Designing a minibinder against a GntR-type HTH protein

The target is the HTH gntR-type domain-containing protein from Phytohabitans rumicis.

Target sequence: MITLGCRTEAPETPMPIPMGYREIAADLRTRIEGGEYKRGEPLPTYRELAALYSVGITTMQRAIRELMFEGLVVGRQGKHLYVTEDAAP

Starting binder sequence: PSDLEIAVEALLRAREIFNDAYGYNLTPDDVKSEFERAAERRGLSEDASLEDLFEAMAEAFRILYKRKGLDPFDEEDAAILREVLRETRREMQ

All structures and outcomes here are computed predictions, and none has been tested experimentally.

The first candidate changes V to M at binder position 84, in helix 4, and is predicted to improve binding. Valine only grazes the target's I57, whereas the longer methionine settles against it, probably giving a better hydrophobic fit. The binder's E16 also moves up against target R65. This design becomes the incumbent, the best so far and the basis for further substitutions.

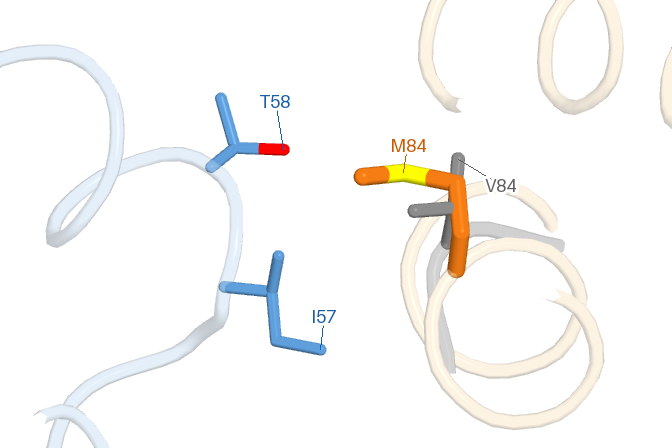
V to M at position 84 near target I57 and T58, with the old side chain gray, the new one orange and target residues blue. Each close-up shows one of several predicted models, with close polar atoms joined by dashes; some don't hold up in repeat predictions, and the text doesn't count them.

With D to S at loop position 71, predicted affinity falls. Aspartate hydrogen-bonds to the backbone of target G78 and rests against K79. The shorter serine keeps the K79 contact but loses the bond, with nothing in exchange, which may explain the drop. The incumbent stays.

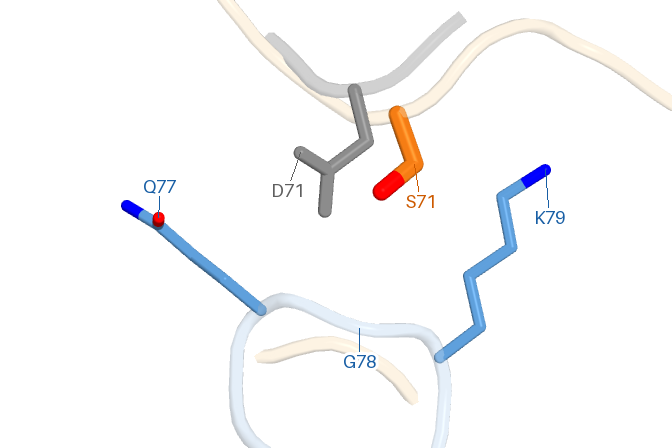
D to S at position 71, with target Q77, G78 and K79.

Changing Y to E at loop position 22 is predicted to be beneficial. The residue leaves the target's K79, and its backbone hydrogen bond shifts from target Q77 to G75. Binder E16, D20 and E76 gain hydrogen bonds to target Q61, Y46 and T45, respectively, while some packing against R65 and Y46 is lost. The benefit may come from this wider resettling more than from the glutamate itself. E22 is carried forward.

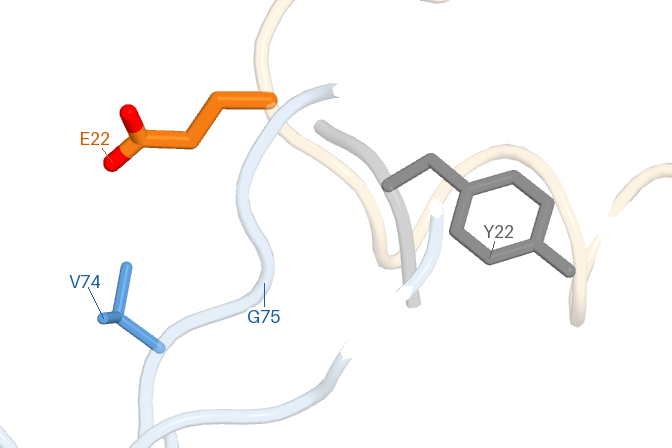
Y to E at position 22, with the old binder laid onto the new pose beside target V74 and G75.

Next comes D to K at position 71, which is predicted to impair binding severely. Lysine touches target G78 but lacks the aspartate's hydrogen bond, and it brings positive charge toward K79. The previous rearrangement also largely reverses: the binder's E22 returns to target Q77, and the new bonds from binder E16 and D20 disappear. That broader shift may account for the size of the loss, and the lysine is dropped.

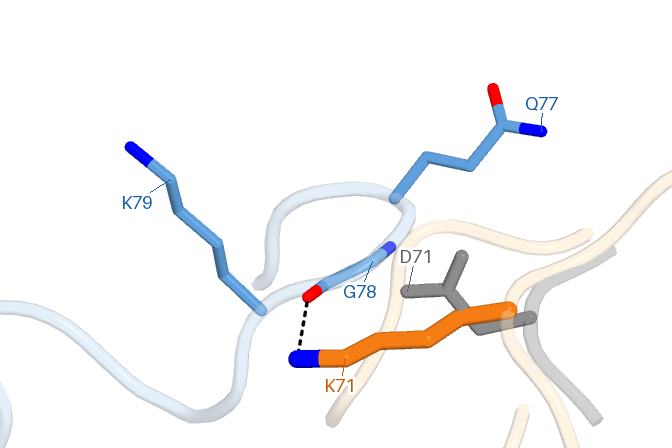
D to K at position 71, with target Q77, G78 and K79.

The next candidate combines E to Q at position 16 with I to Q at position 80, and is expected to hurt badly. In the incumbent, E16 in helix 1 forms a salt bridge with target R65, and I80 in helix 4 lies against target R47. The pair removes a charge and a hydrophobic side chain together. The variant cannot be placed reliably on the target, so its contacts are unknown and neither substitution can be singled out. Both are discarded.

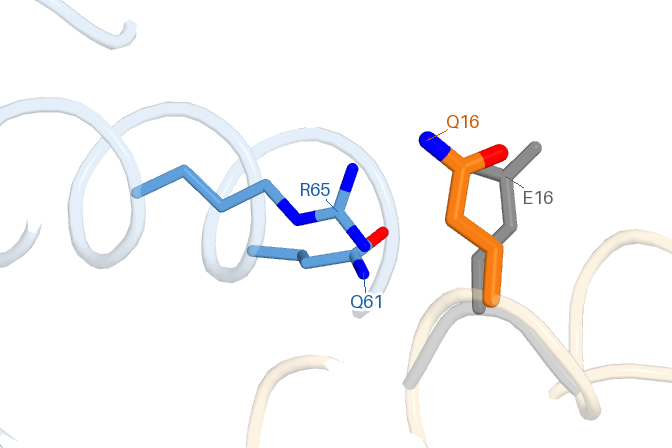
E to Q at position 16, with the variant laid onto the earlier pose beside target Q61 and R65.

A to Y at loop position 21 is predicted to boost binding. Alanine just brushes target G75 and R76, while the tyrosine ring spreads across G75, K79, H80 and L81. Covering this strand surface apparently outweighs the loss of the hydrogen bond between binder E76 and target T45. This is the new incumbent.

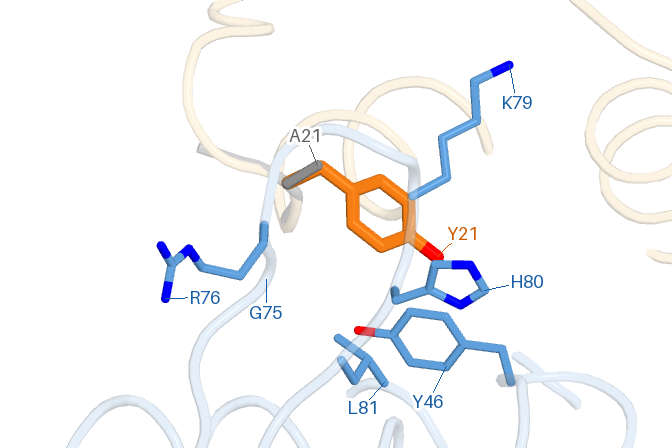
A to Y at position 21, with target Y46, G75, R76, K79, H80 and L81.

D to K at position 71 returns, now alongside Y21, and is predicted to be neutral. In this comparison the aspartate is only marginally in contact with target G78 and K79, as is the lysine, so there may be little to lose. Target K79 gives up contacts with binder P72, D74 and D77 but gains a hydrogen bond from binder Y65. The cost of a substitution evidently can depend on its surroundings. The incumbent keeps D71.

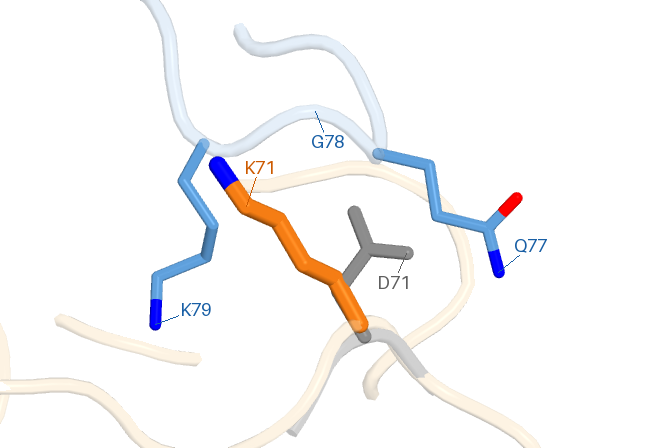
D to K at position 71 in the Y21 design, with target Q77, G78 and K79.

Predicted affinity falls sharply with E to R at position 76, in helix 4. Glutamate forms a salt bridge with the target's R47. Arginine forfeits it and places its own positive charge near target K79, so attraction probably gives way to repulsion. E76 stays.

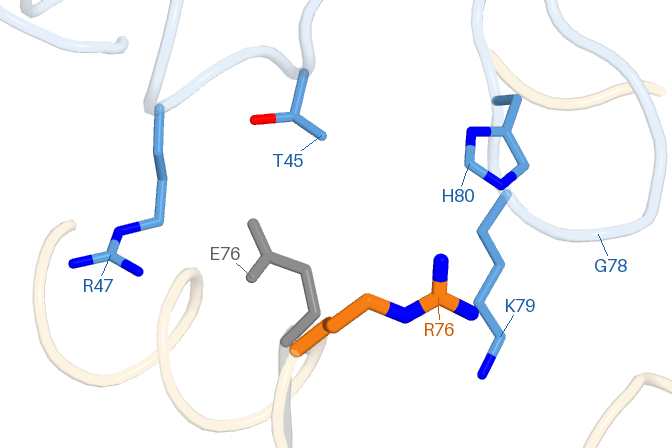
E to R at position 76, with target T45, R47, G78, K79 and H80.

E to I at the same position is also predicted to be strongly deleterious. Isoleucine finds no lasting partner on the target. Binder I80 slides from target R47 to I57, and binder D20 loses its hydrogen bond to target Q61. Since an uncharged residue also fares badly, the missing salt bridge looks costly even without repulsion. The incumbent is unchanged.

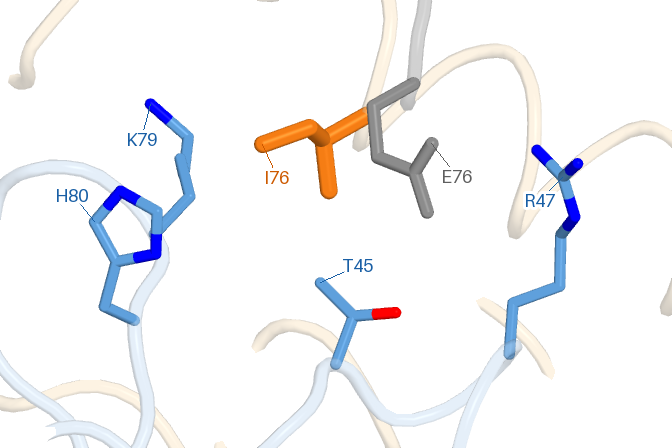
E to I at position 76, with target T45, R47, K79 and H80.

R to K at position 62, in helix 3, leaves predicted affinity essentially unchanged. Neither side chain is in sustained contact with the target, and the charge is conserved, so little effect is understandable. R62 is retained.

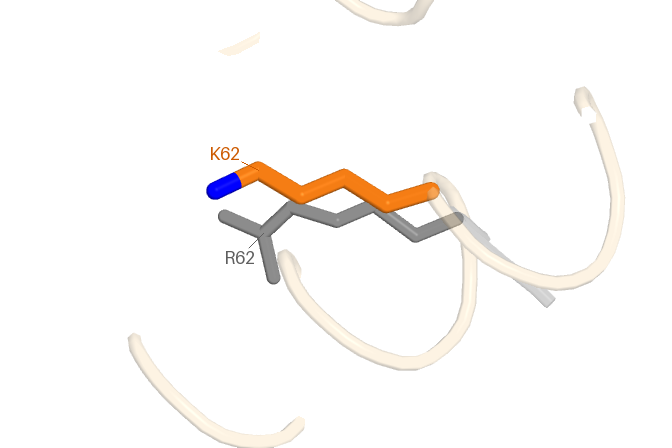
R to K at position 62, with no target residue close enough to be drawn.

Two substitutions in helix 3, F to Y at position 54 and Y to F at position 65, are together expected to help. One adds a hydroxyl and the other removes one. Position 54 makes no persistent target contact in either form, and position 65 only skims target K79. The contacts do not explain the gain, and neither substitution can take the credit alone. Both join the incumbent.

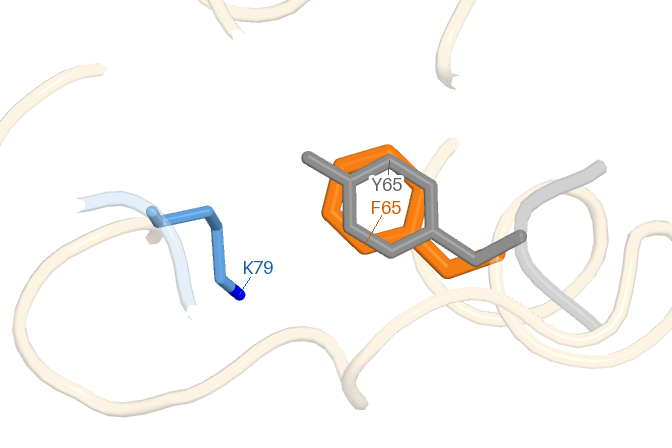
Y to F at position 65, with target K79.

Y to V at position 21 is predicted to diminish binding. Valine still meets target G75 and K79 and picks up R76, but loses the ring's contacts with Y46, H80 and L81. Binder Y24 also leaves target K79, and new contacts from binder E22 and D71 do not appear to compensate. Taken with alanine, this suggests that the site rewards a large side chain. Y21 stays.

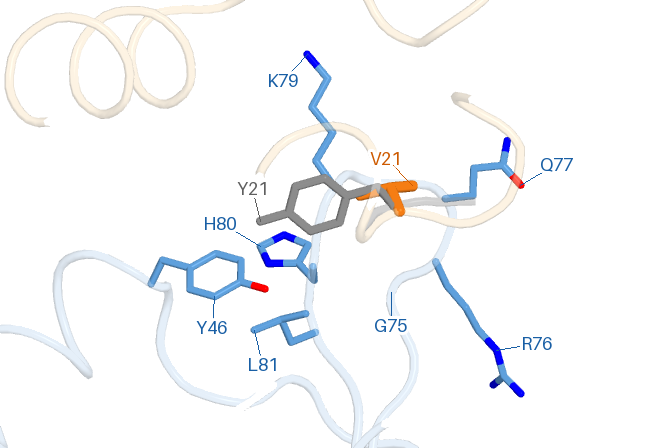
Y to V at position 21, with target Y46, G75, R76, Q77, K79, H80 and L81.

Pairing E to D at position 76 with D to N at position 77 is predicted to impair binding. The shorter D76 still forms a salt bridge with target R47, while N77 trades a salt bridge with target K79 for a hydrogen bond. Either the shorter reach or the lost charge could be responsible, and the pair is not kept.

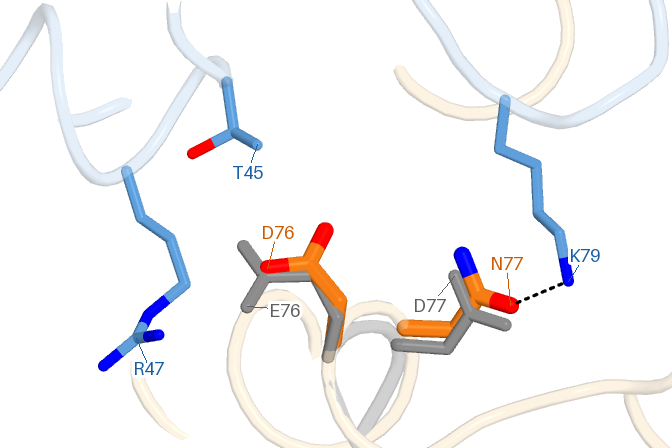
E to D at position 76 and D to N at position 77, with target T45, R47 and K79.

E to L at position 16 is predicted to be neutral. Leucine keeps the backbone hydrogen bond to target Q61 but loses both the hydrogen bond and the salt bridge to R65. This charge seems dispensable, perhaps because binder D20 also pairs with R65. That casts suspicion on position 80 in the earlier double glutamine candidate, though it does not isolate it. The incumbent keeps E16.

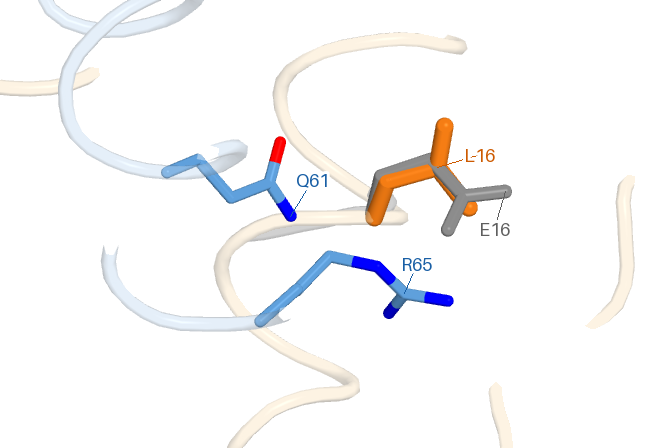
E to L at position 16, with target Q61 and R65.

With D to N at position 71, predicted affinity holds steady. The hydrogen bond to the backbone of target G78 gives way to one between the residue's own backbone and target K79, and binder D20 gains contact with target R65. These exchanges may roughly balance, and a negative charge here again seems optional. D71 remains.

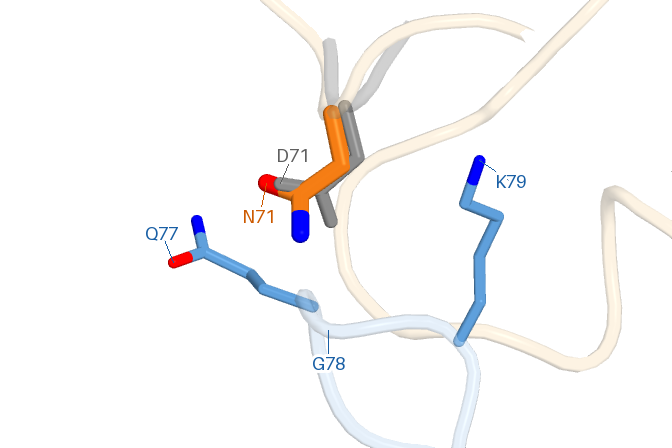
D to N at position 71, with target Q77, G78 and K79.

M to Q at position 84 is predicted to be highly deleterious. Glutamine is similar in length to methionine but polar, and it abandons target I57 to hydrogen-bond with T58. The new bond is apparently a poor exchange for hydrophobic contact, in keeping with methionine's advantage over valine. M84 is kept.

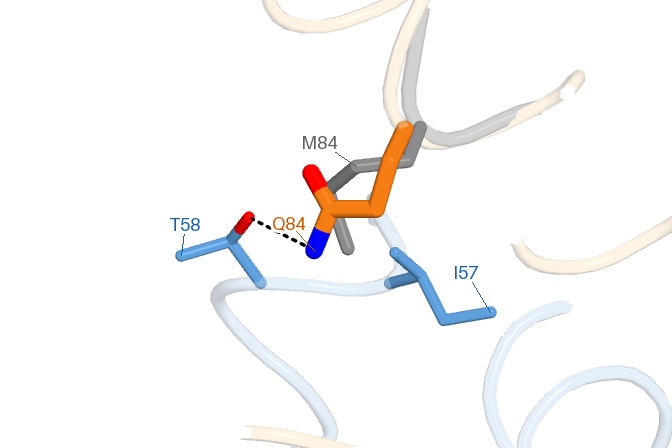
M to Q at position 84, with target I57 and T58.

The best design overall carries Y21, E22, Y54, F65 and M84. It is predicted to bind far better than the starting design, with a confidently modelled interface.

Final binder sequence: PSDLEIAVEALLRAREIFNDYEGYNLTPDDVKSEFERAAERRGLSEDASLEDLYEAMAEAFRILFKRKGLDPFDEEDAAILREMLRETRREMQ

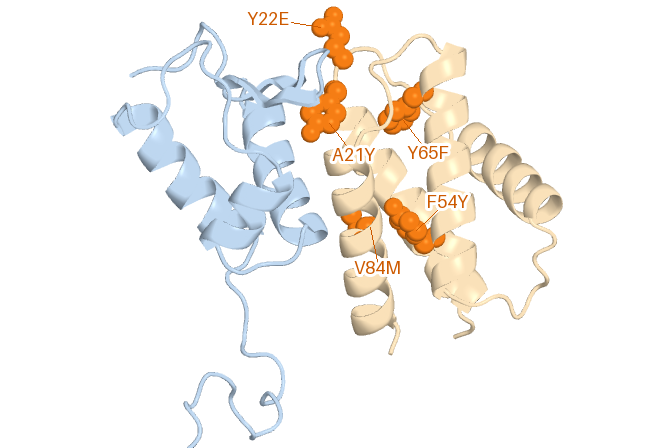
The whole final complex, with the target pale blue, the binder pale orange and side chains that differ from the start as orange spheres.

The predictions favor a binder that meets this target's basic residues with acids and covers its nonpolar patches with sizeable side chains. The clearest preferences are glutamate at binder position 76 for target R47, methionine at 84 for I57, and tyrosine at 21 for Y46 and the strand surface around K79 to L81. Glutamate is also preferred to tyrosine at 22, and in the final model it pairs with target R76.

Other binder residues support the modelled interface but were never varied alone. D20, D77 and E83 form salt bridges with target R65, K79 and R47, respectively, I17 and I80 supply nonpolar contact, and E87 hydrogen-bonds to target I57 and T58. Binder Y54 and F65 are favored as a pair, for unclear reasons. Positions 16 and 62 tolerate leucine and lysine, respectively, while tolerance at 71 depends on the residue and its context. The predictions argue against losing or reversing the charge at 76, putting a polar side chain at 84, or shrinking the residue at 21.